User: The target is a TusA family sulfurtransferase from Priestia filamentosa: MIQANVVLDAKGLACPMPVVKTKKKMNDLANGEVLEIQATDKGSTADLQAWAKNTGHEYLGTETEGDILHHFLRKGGVDLSEQTTSIPEISLEEFKKKVESDTPL

My starting minibinder is: SWRMLRDGLIEFIEKAPESLADRFIARMVVRMIREDPGASADQLLHKVRTLMENVDLTPADYRLGELFVRLFERAARAERQ

A model of the two together, with the target as the first chain:
Amino acid sequence: MIQANVVLDAKGLACPMPVVKTKKKMNDLANGEVLEIQATDKGSTADLQAWAKNTGHEYLGTETEGDILHHFLRKGGVDLSEQTTSIPEISLEEFKKKVESDTPL
Amino acid sequence: SWRMLRDGLIEFIEKAPESLADRFIARMVVRMIREDPGASADQLLHKVRTLMENVDLTPADYRLGELFVRLFERAARAERQ
Repeated sequence: MIQANVVLDAKGLACPMPVVKTKKKMNDLANGEVLEIQATDKGSTADLQAWAKNTGHEYLGTETEGDILHHFLRKGGVDLSEQTTSIPEISLEEFKKKVESDTPL
Repeated sequence: SWRMLRDGLIEFIEKAPESLADRFIARMVVRMIREDPGASADQLLHKVRTLMENVDLTPADYRLGELFVRLFERAARAERQ
């Protein structure tokens, strides 16, 4: 059973608001402290995992209670975003070209 | 049309290399579209801006987010005209 230092109520909120509120609440935590996020948005599990990976927080797990997802993140950790690198510029140019050819903007 | 752009965008992201498809911003945009298929370009623009203004992003995610913003801004203008 994961125990949290702080609890955030994000029930009833849709994408992207659970992540937005999690970021804001993390400002209240010290490194190593655990935040529990209570959400009902089923996609929030993947969103928070991805966000934690980018920002150096640690995703500890999710416990389910009925319709409520209890996500647990630990503040801090290593910022891996610099090690996983930039988006290749060629991919972005291909993205722009494909979408612009499909939409006469 | 906006619907064609939206559908093409999803297909592009899903077929893209993992270095693009797995970026946090790209995943969020796909979810925003799929969970609200009736959303307008303006509604998606608002959601992406809210995310970018309030959430810590890597430089790569920020640049990708700016491309989504420009795309949705253009689409929203086209719908109003």

Where do they meet?

Expert: Binder helices 3 and 4 cover the target's Cys15, Pro16 and Val20 and reach its acidic Asp41 and Asp47. Binder helices 1 and 5 meet a second patch around target Ile87, Phe95 and Val99. All structures and outcomes here are computed, with no measurement behind them.

User: K47F: good idea or bad idea for binding?

Expert: Bad idea; predicted binding drops. Binder Lys47 in helix 4 rests against target Pro16. The phenylalanine reaches target Cys15 too, but binder Met32 loses both residues, so the ring may displace a useful neighbor. The starting design remains the reference.

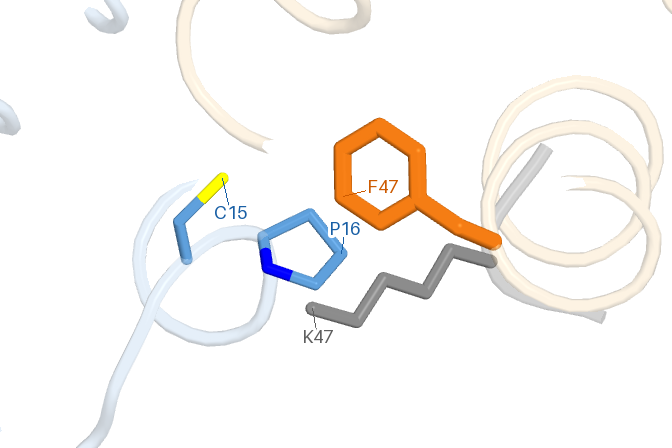
K47F, with the old side chain gray, the new one orange, and target Cys15 and Pro16 blue. In every panel, a dashed line is a polar contact in that particular model; a bond that most other predictions lack is treated as absent in the text.

User: Does E35Q push affinity up or down?

Expert: Up, by prediction. Binder Glu35 in helix 3 puts a negative charge near target Asp41. Neutral glutamine hydrogen-bonds to that aspartate and the target's Cys15 backbone, and touches its Ala14. Relief of repulsion plausibly outweighs the lost salt bridge between binder Asp56 and target Lys23. This mutant becomes the reference.

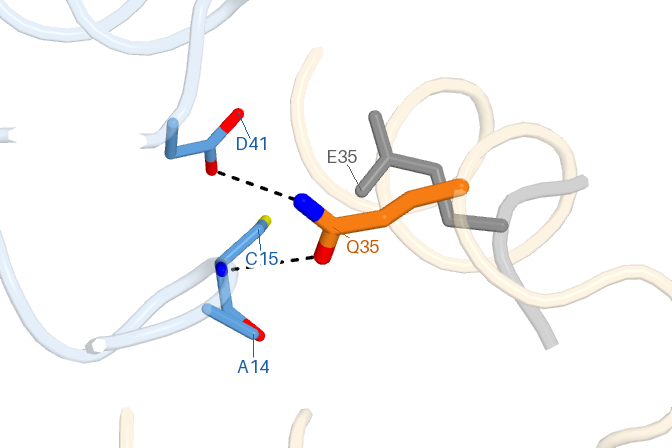
E35Q beside target Ala14, Cys15 and Asp41.

User: I only have budget for mutants that improve binding. Does G8A qualify?

Expert: It doesn't; predicted binding is flat. Binder Gly8 in helix 1 only grazes target Leu105. Alanine's methyl makes fuller contact, but with other contacts shifting too, no net benefit appears. Glycine stays.

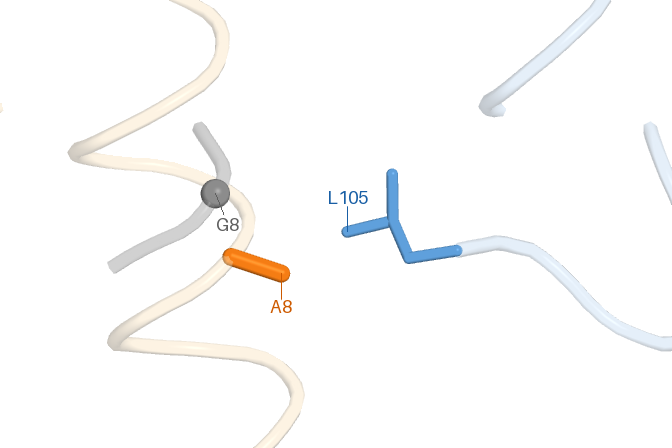
G8A beside target Leu105.

User: Is R70Y a good idea or a bad one?

Expert: Neither, really. Modelled binding holds steady. Binder Arg70 in helix 5 forms a salt bridge with target Glu100. Tyrosine hydrogen-bonds to it instead and lies against both it and target Lys96, apparently an even trade. The reference keeps arginine.

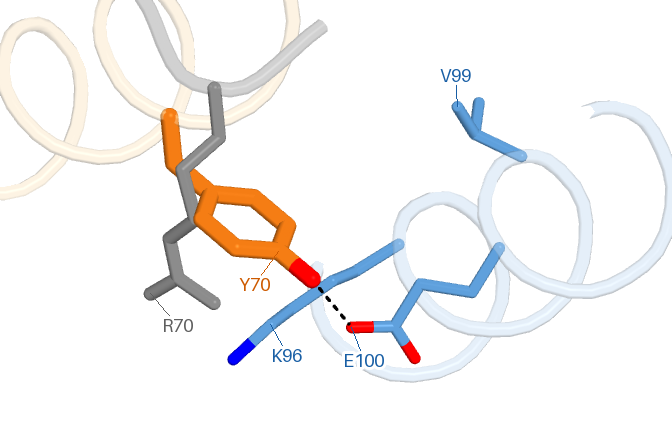
R70Y with target Lys96, Val99 and Glu100.

User: Which way does L67H move affinity?

Expert: Neither direction, the predictions suggest. Binder Leu67 in helix 5 touches target Leu92, Phe95 and Lys96. Histidine keeps the latter two, which may be enough for this more polar ring to fit. The swap is not carried forward.

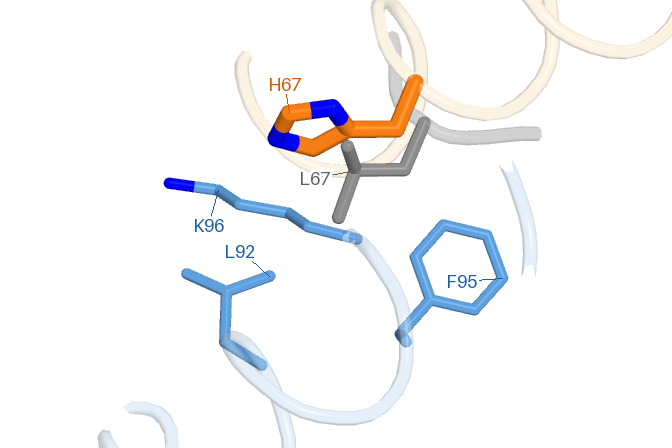
L67H with target Leu92, Phe95 and Lys96.

User: Does R23D earn a place in my budget?

Expert: No; computed binding is level. Arginine and aspartate at this binder loop position both lean on target Ile87, so that contact seems indifferent to charge. The reference is unchanged.

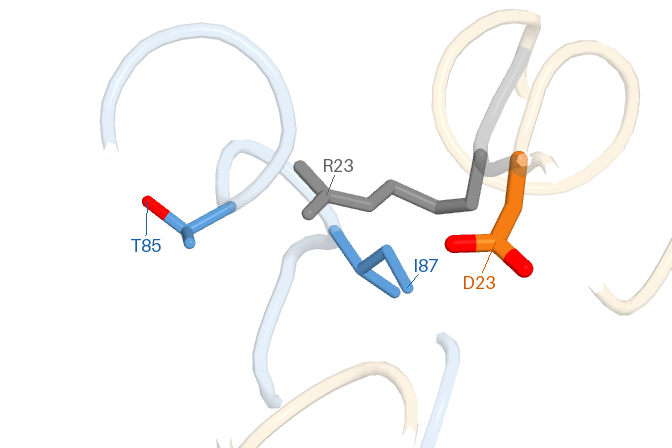
R23D near target Thr85 and Ile87.

User: L71V: good or bad for binding?

Expert: Neither; expected binding stays about the same. Binder Leu71 in helix 5 meets target Val99, and the shorter valine still reaches it. A smaller hydrophobic group appears sufficient, though leucine stays.

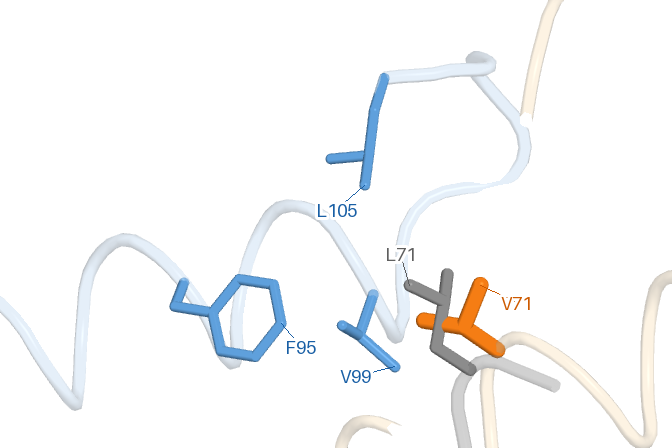
L71V with target Phe95, Val99 and Leu105.

User: Would D56E raise or lower affinity?

Expert: Neither, as modelled. In the reference, binder loop residue Asp56 only brushes target Lys23. The longer glutamate merely skims target Lys23, Asn54 and Thr55, probably too loosely to matter. Aspartate is retained.

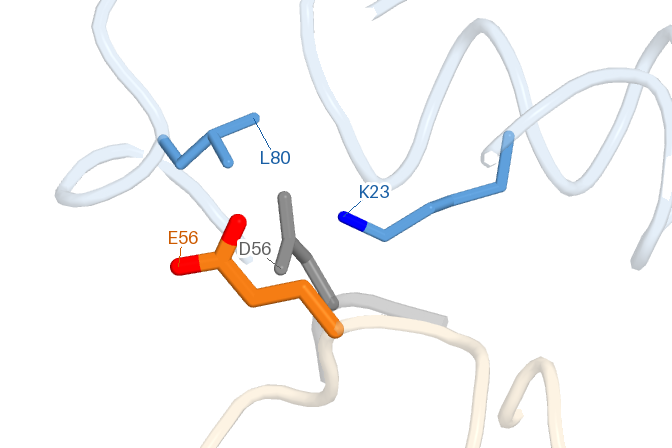
D56E with target Lys23 and Leu80.

User: Does L51E qualify as an improvement?

Expert: It doesn't; predicted binding falls sharply. Binder Leu51 in helix 4 sits against target Pro16. The mutant cannot be placed reliably on the target, so its contacts are unknown, but burying a charge against proline's nonpolar ring would likely be costly. Leucine stays.

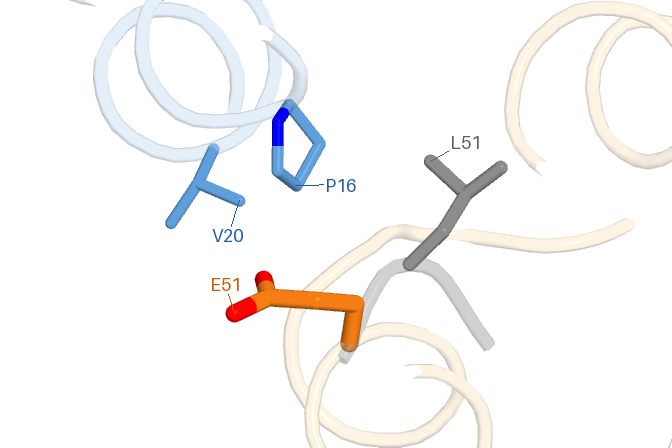
L51E with target Pro16 and Val20.

User: Is R74N a good move or a bad one?

Expert: Neither; computed binding holds. Binder Arg74 in helix 5 hydrogen-bonds to the target's Val99 backbone, touches its Glu100 and pairs with its Asp102. Asparagine makes no lasting contact, suggesting those interactions contribute little. The reference stands.

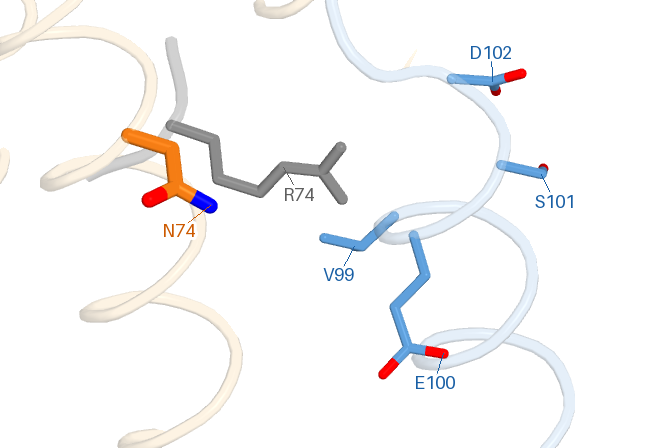
R74N with target Val99, Glu100, Ser101 and Asp102.

User: Up or down for Q35Y?

Expert: Neither direction in predicted affinity. Tyrosine lies against target Ala14, Cys15 and Asp41 without the hydrogen bonds of binder Gln35. Since both neutral residues do about equally well, the earlier gain may owe most to removing the negative charge. Glutamine remains.

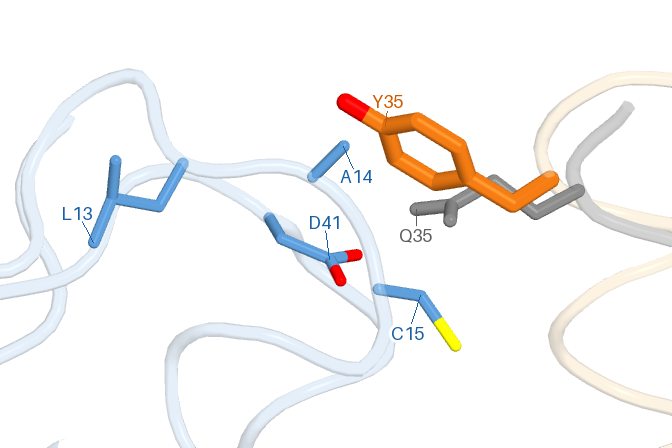
Q35Y with target Leu13, Ala14, Cys15 and Asp41.

User: Is L64I worth paying for?

Expert: No; modelled binding is flat. Binder Leu64 in helix 5 contacts target Ile87 and Phe95. Isoleucine keeps the first and trades the second for target Leu92, seemingly one hydrophobic contact for its equal. Leucine is kept.

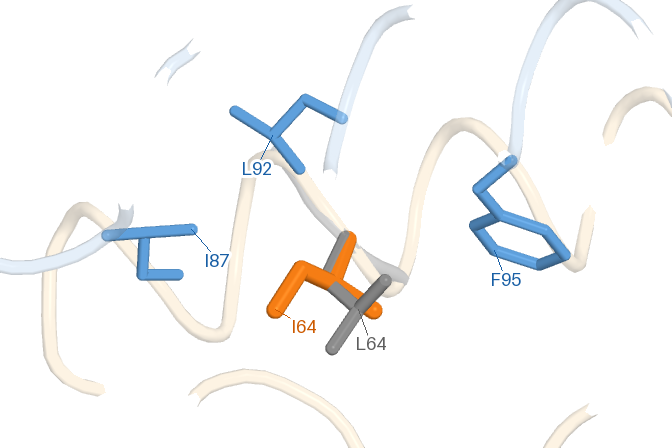
L64I among target Ile87, Leu92 and Phe95.

User: L51N: good idea or bad?

Expert: Bad; predicted binding drops steeply. Asparagine still touches target Pro16, as binder Leu51 does, and contacts even appear elsewhere, so the contacts alone don't explain the loss. A polar amide may be a poor substitute for leucine's nonpolar surface. The swap is discarded.

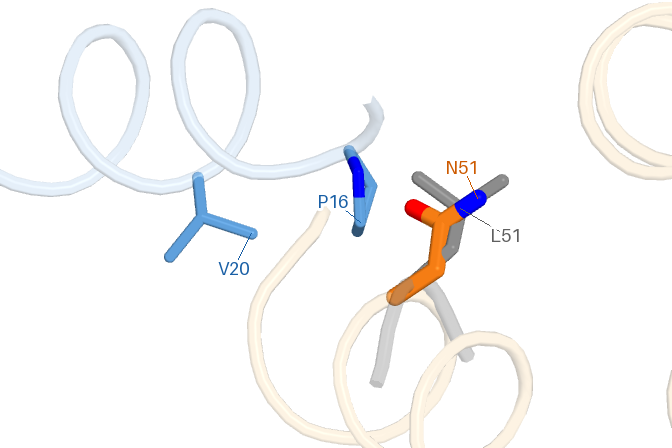
L51N beside target Pro16 and Val20.

User: Does V55A send affinity up or down?

Expert: Up, according to the predictions. Binder Val55, in the loop after helix 4, rests on target Val20, whereas alanine only grazes target Val19, Lys23 and Trp51. Meanwhile binder Phe24 gains target Val19 and Asp47, and binder Met28 gains target Cys15. The smaller side chain may let helix 3 settle closer. This mutant, which also carries E35Q, becomes the reference.

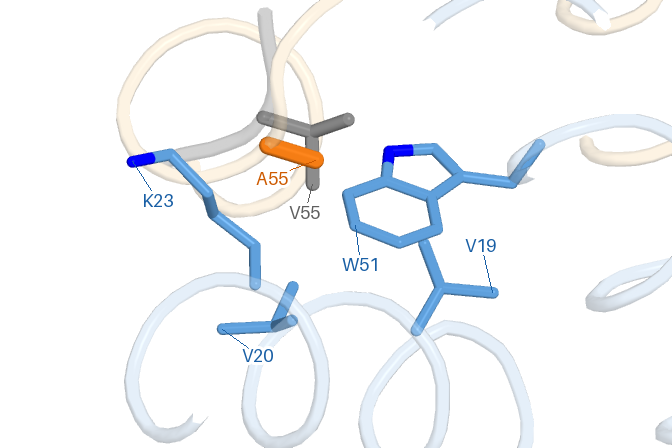
V55A with target Val19, Val20, Lys23 and Trp51.

User: Does D61Q make my budget?

Expert: It doesn't; expected binding goes far down. Binder Asp61 in helix 5 has only glancing contact with target Asn54, as does glutamine, so the direct contact explains little. However, binder Asp56 loses its backbone hydrogen bond to target Trp51, and binder Thr58 leaves target Asn54. Perhaps aspartate holds that binder loop in shape. It stays.

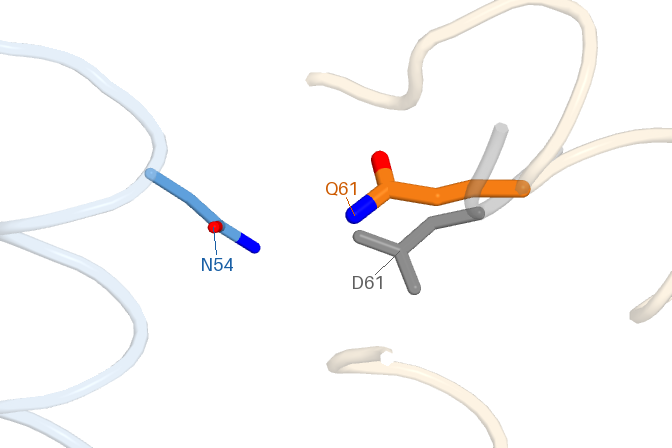
D61Q near target Asn54.

User: Good idea or bad to try F68D?

Expert: Bad; computed binding is much weaker. Binder Phe68 in helix 5 meets target Phe95, while the mutant has no dependable bound arrangement. Replacing an aromatic ring with a charge probably disrupts this hydrophobic patch, or the binder's own fold. Phenylalanine is retained.

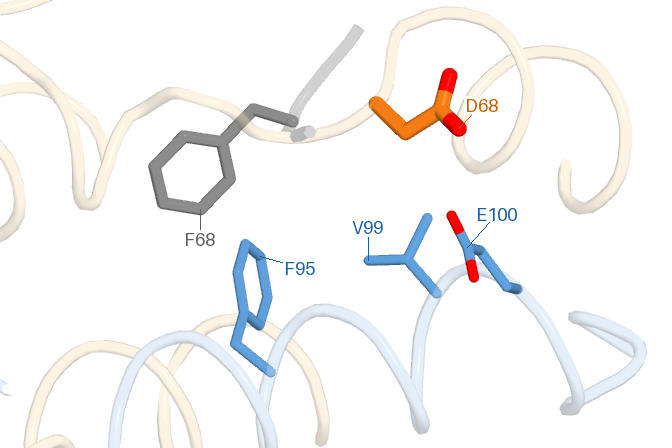
F68D laid onto the reference's pose, with target Phe95, Val99 and Glu100.

User: Which way does L51S push affinity?

Expert: Down, by a large predicted margin. Binder Leu51 covers target Pro16, but with serine no reliable complex emerges. Glutamate, asparagine and serine all fare badly here, which points to lost hydrophobic bulk rather than charge alone. The reference keeps leucine.

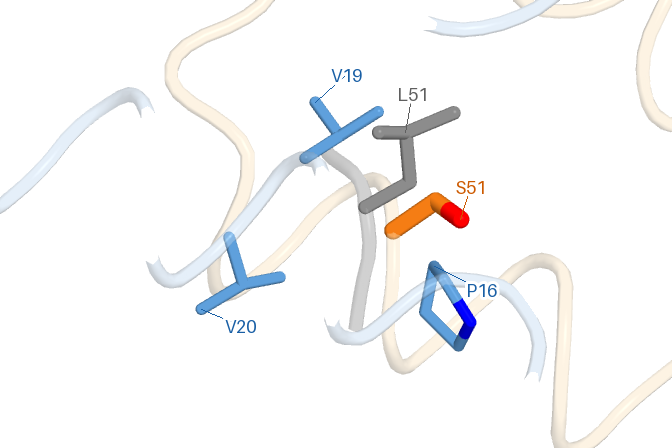
L51S with target Pro16, Val19 and Val20.

User: Which design comes out best overall?

Expert: E35Q/V55A, with a confidently modelled interface and far better predicted binding than the start: SWRMLRDGLIEFIEKAPESLADRFIARMVVRMIRQDPGASADQLLHKVRTLMENADLTPADYRLGELFVRLFERAARAERQ

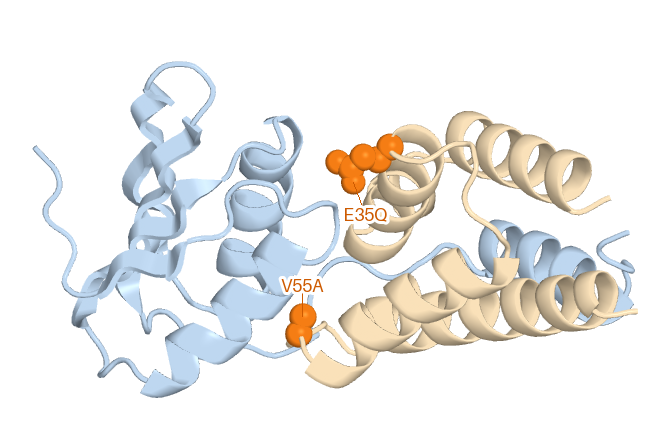
The whole complex, with the target pale blue, the binder pale orange, and the E35Q/V55A side chains as orange spheres.

User: What does this target want from a binder?

Expert: The predictions favor nonpolar cover on two patches: binder Leu51 on target Pro16, alongside binder Met28 and Met32, and binder Phe68 on target Phe95. Binder Phe24 against target Trp51, and binder Arg31 paired with target Asp41 and Asp47, also line the interface, though no swap tests them.

On the binder, they favor a neutral residue at 35, small alanine at 55 and aspartate at 61. Positions 8, 23, 56, 64, 67, 70, 71 and 74 tolerate the swaps tried without gaining from them. The predictions argue against a negative charge at 35, phenylalanine at 47, polar residues at 51, glutamine at 61 and aspartate at 68.